Changing a minibinder against an ATP-cone domain-containing protein

The target is an ATP-cone domain-containing protein from Bacillota.

Target sequence: MNDLTKILFDYFKDNDIDPNKVANIIEDAKINVLDEMFGEEGEWVLKKLGSVESFDKEKIFHSIAQTSDSSGAKMNASDVNIIVEDVLKKMKSIKRNVYPTTEIRGYVEEALKEEGYGKVLEAYKNI

Starting binder: MKWLEKYGFDEKSYDPEKAKKKYYKKLLKEGKVKNKKEFEEYSKEDNWYYHQELYKKIKNGEKLEDLLY

The two are predicted to dock like this:
């Protein structure tokens, strides 16, 4: 058993943490630790396999443009850019600079719903 | 990638000028544009240039799953 595992176990035990909540608590801690380590120099994305890379808003654009094309409810560049700006605005309201990919995807889904792109939203969720 | 072929991109090589001409001829045949001026406006709004950037990255060895959120 490594030292971090013991520290975490003792913390969860001492605070009577429901075992069913442990995974989310650790995920939040991971994001916040990475946020502290990367500081305020840019925006960063935590990928599913644990790597961290620079945030690239063009990846949001590509995802929506591709998805809208395949869904049969094609969005033009102006429509896609509105979604991208909605996501960027949401990210700026969060006082962190490190974002899991799943969090960014959540903001995209929220924006697609709010702007009325239901067909694209459903296609995007299935990716 | 079938959606890239829709825009004139060739799976085997990256040649954006050839792809642009191929897409233009396709749009002329389909009646969606009548001249190069209409094509430039049409291709701007149909995201052609953004698909070109994505295709360029794929041809440079990047994986599609790494280029999308």
């Amino acid at each position: 058993m490594n030292d971090l595992t013991k520290i975490l176990f003792d913390y969860f035990k001492d605070n009577d943490i429901d075992p069913n909540k442990v995974a989310n608590i650790i995920e939040d801690a991971k994001i916040n630790v990475l946020d502290e380590m990367f500081g305020e120099e840019g925006e960063w994305v935590l990928k599913k396999l644990g790597s961290v890379e620079s945030f690239d808003k063009e990846k949001i654009f590509h995802s929506i443009a591709q998805t809208s094309d395949s869904s049969g409810a094609k969005m033009n560049a102006s429509d896609v850019n509105i979604i991208v700006e909605d996501v960027l605005k949401k990210m700026k309201s969060i006082k962190r600079n490190v974002y899991p990919t799943t969090e960014i995807r959540g903001y995209v889904e929220e924006a697609l719903k709010e702007e009325g792109y239901g067909k694209v939203l459903e296609a995007y969720k299935n990716i | 990638m079938k959606w890239l072929e829709k825009y004139g991109f060739d799976e085997k090589s990256y040649d954006p000028e050839k792809a642009k001409k191929k897409y233009y001829k396709k749009l002329l045949k389909e009646g969606k544009v009548k001249n190069k001026k209409e094509f430039e406006e049409y291709s701007k709004e149909d995201n052609w240039y953004y698909h070109q950037e994505l295709y360029k990255k794929i041809k440079n060895g990047e994986k599609l799953e790494d280029l999308l959120y």

Every structure and outcome here is computed, with each mutant judged by its predicted interface and nothing measured.

What does tryptophan in place of the binder's Asp46 do? Prediction: it is expected to hurt. Asp46 sits in the loop before helix 4, where its backbone hydrogen-bonds to the target's Lys74. The mutant has no reliable docked position, perhaps because the loop cannot accommodate a large ring. The starting design remains the baseline.

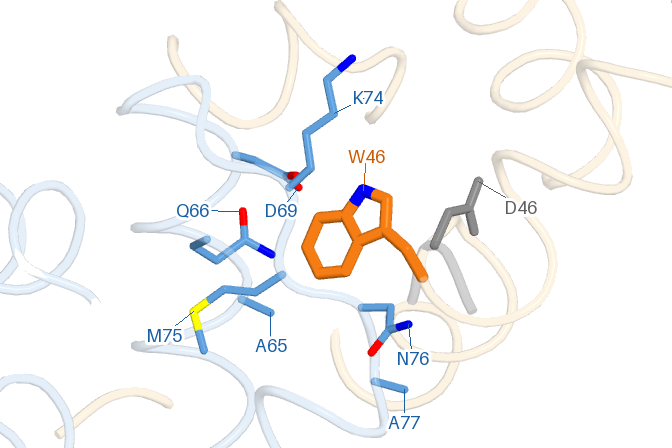
Tryptophan (orange) in place of the binder's Asp46 (gray), with target residues including Asp69, Lys74 and Ala77 in blue. Only one of the repeated predictions is pictured each time, with dashes for its possible hydrogen bonds; the text follows the consensus of the predictions, so the two can differ.

How about glutamine in place of the binder's last residue, Tyr69? Prediction: the mutant is less likely to bind, by the model. The tyrosine rests against the target's Val45, Phe55, Lys59, Ile60 and Ile104 and hydrogen-bonds to the backbone of target Asp56. Glutamine probably cannot fill this largely hydrophobic pocket, and the placement becomes uncertain. Tyrosine stays.

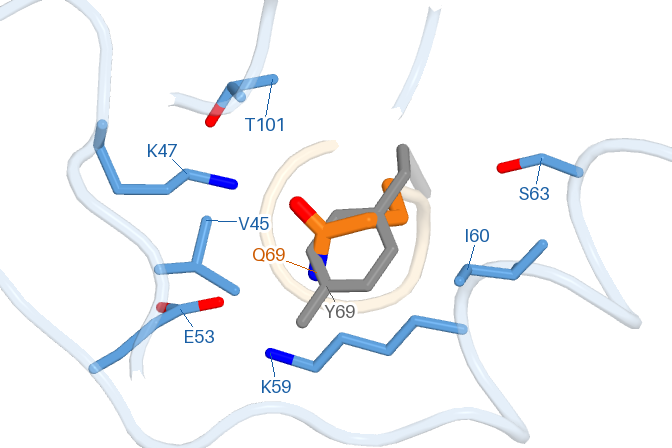
Glutamine in place of binder Tyr69, with the target's Val45, Lys59, Ile60 and Ser63.

What happens with leucine in place of Asn47, in the binder's helix 4? Prediction: it is expected to help greatly. Asparagine lies against the target's Phe61 and Ala77 and hydrogen-bonds to the backbone of Met75 and Ala77. Leucine gives up those bonds, keeps the packing and reaches target Ala65, while binder Tyr50 gains contact with Ala77. Binder Tyr7 and Asp46 lose their hydrogen bonds to target Lys74, but covering this nonpolar patch seems to be worth more. This mutant becomes the baseline.

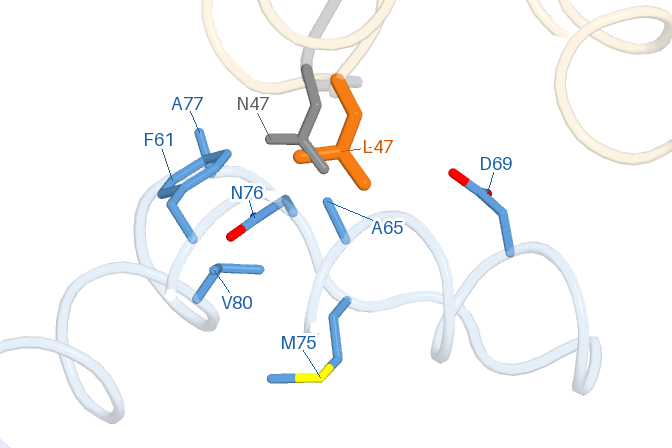
Leucine in place of binder Asn47, with the target's Phe61, Ala65, Met75 and Ala77.

Next door, what of glycine in place of binder Asp46? Prediction: this mutant is much less likely to bind, by the model. Both residues only graze the target's Ala77, so the contacts offer no explanation. Aspartate often caps the start of a helix, a possible role that neither glycine nor tryptophan may fill as well here. The baseline stands.

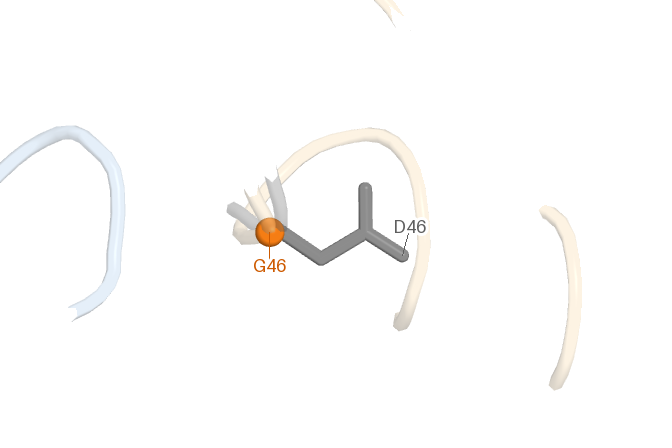
Glycine in place of binder Asp46, with no target residue near enough to draw.

How does proline fare in place of Leu67, in the binder's tail? Prediction: it is expected to hurt badly. Leucine merely brushes the target's Lys59 and His62, yet the mutant cannot be docked with confidence. Losing the leucine, or constraining the backbone, may disturb how the tail presents Leu68 and Tyr69. Leucine is kept.

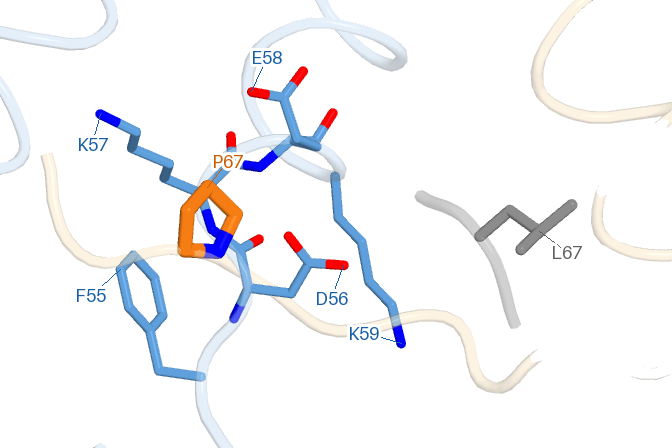
Proline in place of binder Leu67, overlaid on the baseline's pose, near the target's Phe55, Asp56 and Lys59.

With Leu47 now present, what does glutamine in place of binder Tyr69 do? Prediction: the model makes binding far less likely. The baseline's tyrosine occupies the same pocket as before, with its backbone hydrogen-bonded to the target's Ser63, Arg105 and Tyr124. The mutant again has no dependable placement, suggesting that better packing on helix 4 cannot substitute for this anchor. The baseline is unchanged.

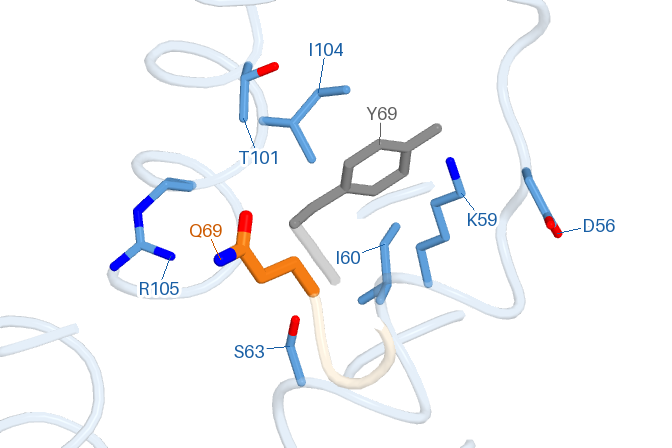
Glutamine in place of binder Tyr69, overlaid on the baseline's pose, with the target's Asp56, Ile60, Ile104 and Arg105.

What about phenylalanine in place of Tyr7, in the binder's helix 1? Prediction: a large drop in the likelihood of binding. Tyrosine both leans on the target's Asp69 and hydrogen-bonds to it. Phenylalanine lacks only the hydroxyl, yet the model can no longer settle on a complex. The likely lesson is that this carboxylate needs a hydrogen-bond donor beside it. Tyr7 remains.

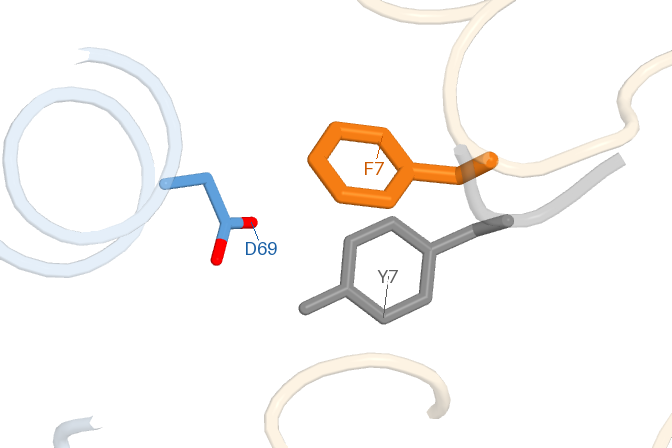
Phenylalanine in place of binder Tyr7, beside the target's Asp69.

What follows from histidine in place of binder Leu47? Prediction: it is expected to hurt. Histidine still touches the target's Ala65 and Ala77, adds Lys74 and Asn76, and hydrogen-bonds to Asp69 and the Met75 backbone. Binder Asp46 also gains a salt bridge to Lys74. However, position 47 leaves target Phe61, and binder Tyr50 leaves Ala77. As with asparagine, polar bonds appear to be a poor trade for leucine's hydrophobic fit, so Leu47 stays.

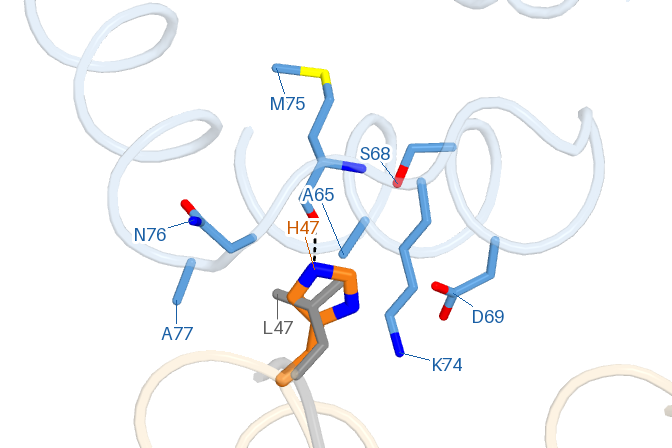
Histidine in place of binder Leu47, with the target's Ala65, Asp69, Met75 and Ala77.

Back on helix 1, how does arginine do in place of binder Lys6? Prediction: binding is less likely, by the model. Lysine lies against the target's Asp69 and hydrogen-bonds to its backbone. Arginine keeps the bond and the positive charge but loses the packing, and its broader tip may fit awkwardly. The baseline keeps lysine.

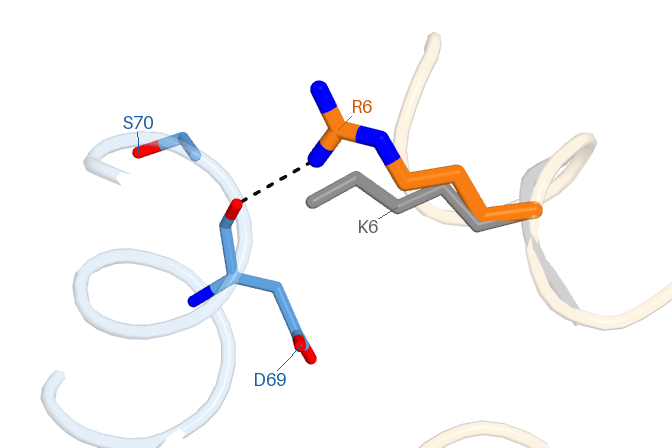
Arginine in place of binder Lys6, near the target's Asp69 and Ser70.

And glutamate in place of the same Lys6? Prediction: the likelihood of binding is about the same. Glutamate makes no lasting contact with the target, while binder Tyr7 gains a hydrogen bond and Asp46 a salt bridge, both to target Lys74. These may offset the loss. Lysine's contacts with target Asp69 thus look dispensable, and lost packing alone cannot explain the arginine result. The replacement is not adopted.

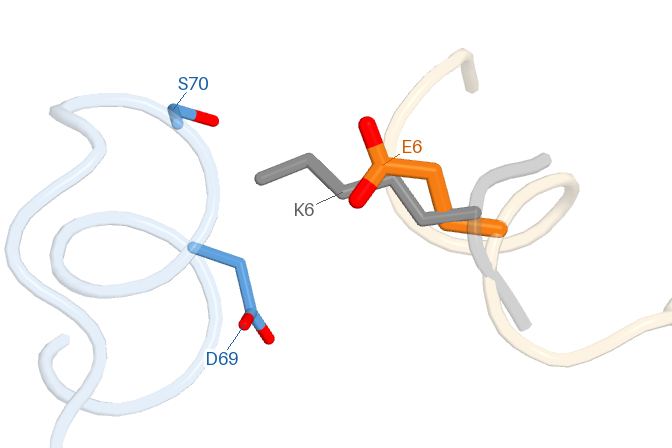
Glutamate in place of binder Lys6, near the target's Asp69 and Ser70.

What is the effect of glutamate in place of Leu68, in the binder's tail? Prediction: it is expected to do considerable harm. Leucine nestles against the target's His62 and Ser63, and the mutant has no convincing bound arrangement. A carboxylate is costly to shield from water and probably cannot stand in for that packing. Leu68 is retained.

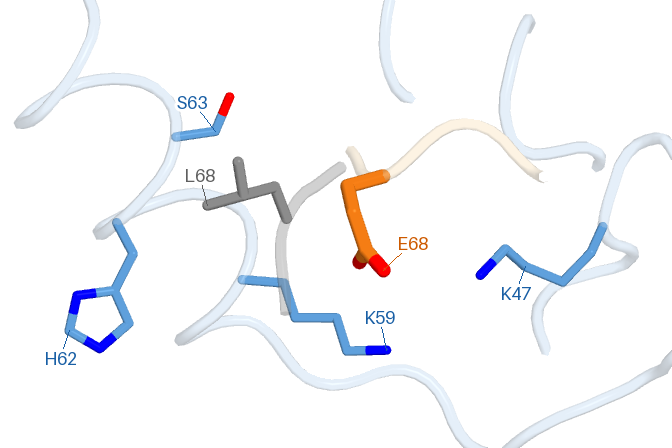
Glutamate in place of binder Leu68, with the target's Lys59, His62 and Ser63.

One position earlier, what about lysine in place of binder Leu67? Prediction: the mutant is far less likely to bind, by the model. Despite leucine's marginal contact with the target's Lys59 and His62, the docking again becomes uncertain. Since proline and lysine both fare badly, leucine may be needed to hold the tail against the binder's own body. The baseline holds.

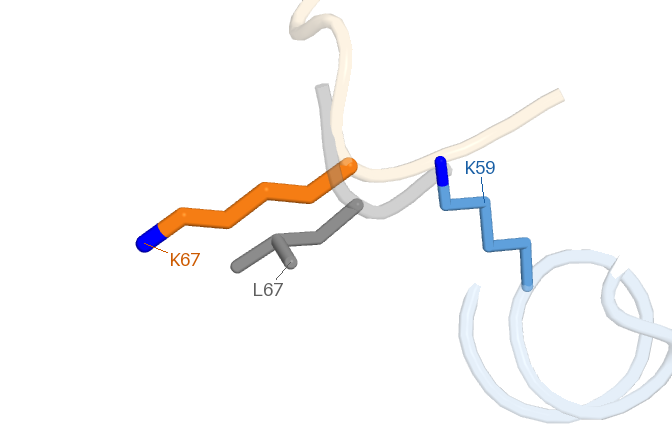
Lysine in place of binder Leu67, near the target's Lys59.

What comes of leucine in place of Gln52, in the binder's helix 4? Prediction: it is expected to help. Neither residue makes consistent contact with the target, and binder Glu45 even loses its hydrogen bond to target Ser78, so the contacts do not account for the gain. Leucine might steady the helix or the binder's internal packing. This mutant is the new baseline.

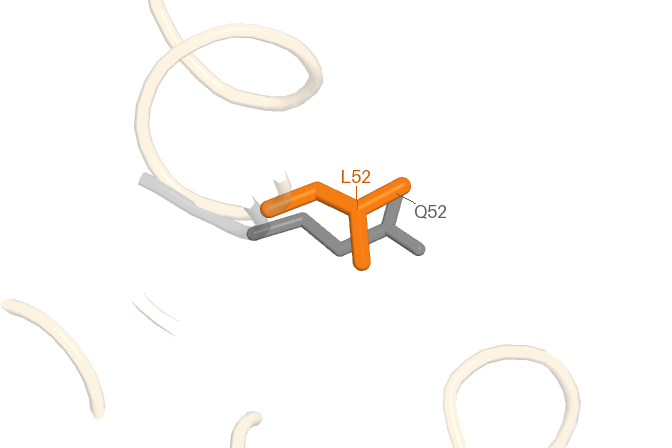
Leucine in place of binder Gln52, with no target residue close enough to show.

How does glutamine fare in place of binder Asp46? Prediction: binding becomes much less likely, by the model. Aspartate scarcely reaches the target's Ala77. Glutamine skims both Ala77 and Asn76, and binder Glu45 comes to rest on Asn76, none of which explains the drop. With large, tiny and polar replacements all faring worse, aspartate probably helps shape the binder here. It stays.

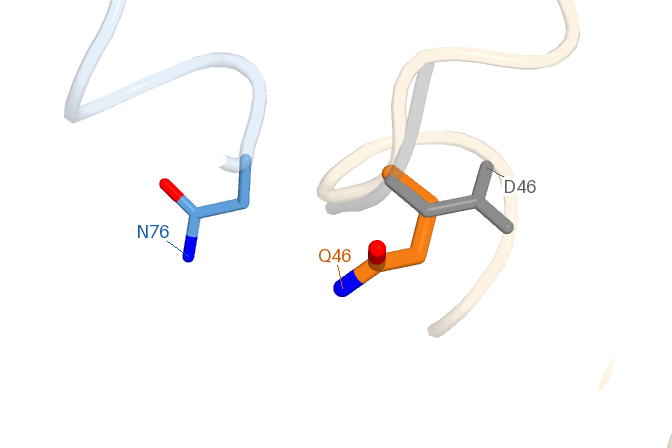
Glutamine in place of binder Asp46, near the target's Asn76.

What does lysine in place of Tyr50, in the binder's helix 4, do? Prediction: this mutant is more likely to bind, by the model. Tyrosine sits against the target's Phe61 and Ala77. Lysine gives up Ala77, keeps Phe61 and forms a salt bridge with target Glu58. Its hydrocarbon stem and charged tip seem well matched to a nonpolar patch with an acidic rim, even though binder Glu53 now lies near the like-charged Glu58. Lys50 joins the baseline.

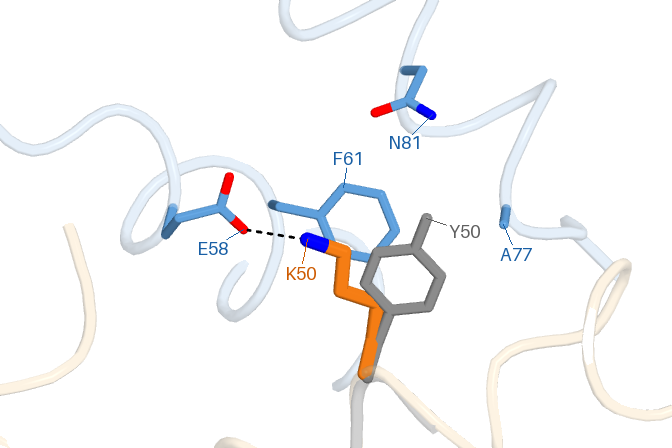
Lysine in place of binder Tyr50, with the target's Glu58, Phe61 and Ala77.

What about valine in place of binder Leu47? Prediction: it is expected to hurt. Leucine here spans the target's Phe61, Ala65, Asn76 and Ala77, whereas valine reaches only Phe61 and Ala77. Binder Tyr7 and Asp46 pick up a hydrogen bond and a salt bridge to target Lys74, apparently without making up the difference. Leucine's length seems to matter along with its hydrophobicity, and it is kept.

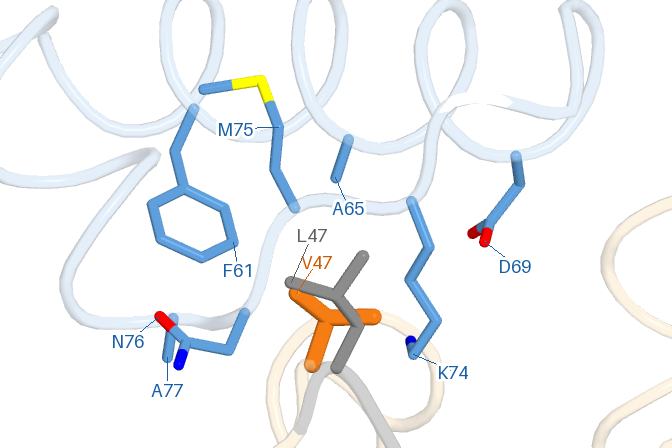
Valine in place of binder Leu47, with the target's Phe61, Ala65, Asn76 and Ala77.

The best design carries leucine in place of Asn47, leucine in place of Gln52 and lysine in place of Tyr50. By the model, it is far more likely to bind than the starting design, and its interface is predicted with confidence.

Final binder: MKWLEKYGFDEKSYDPEKAKKKYYKKLLKEGKVKNKKEFEEYSKEDLWYKHLELYKKIKNGEKLEDLLY

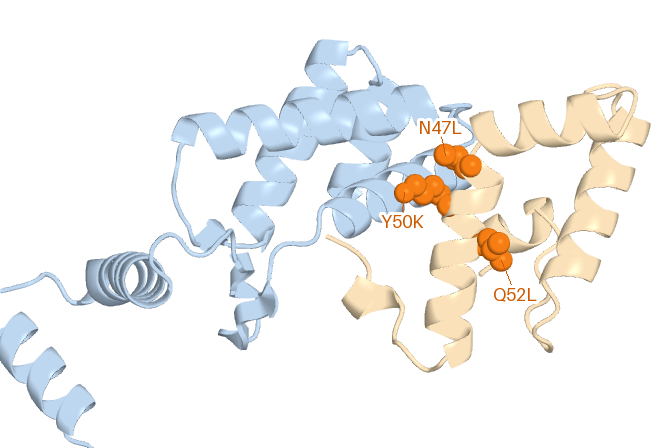
The final complex, with the target in pale blue, the binder in pale orange and the replaced side chains as orange spheres.

For this target, the predictions favor hydrophobic anchors with well-placed polar partners. On the binder, that means tyrosine at 69 for the pocket around target Phe55, Ile60 and Ile104, leucine at 68 against target His62 and Ser63, and leucine at 47 across target Phe61, Ala65 and Ala77. They favor lysine at 50 to pair with target Glu58, and tyrosine at 7 to donate a hydrogen bond to target Asp69. Binder Trp3, Glu45, His51, Leu54 and Asp66 also contact the target but were never varied.

The predictions also favor Asp46, Leu52 and Leu67, although these binder residues make little or no contact. They argue against polar or shorter side chains at 47, glutamate at 68, glutamine at 69, arginine at 6 and removing the hydroxyl at 7. Extra bonds to target Lys74 never came with a predicted improvement, so they appear not to be worth any loss of hydrophobic packing.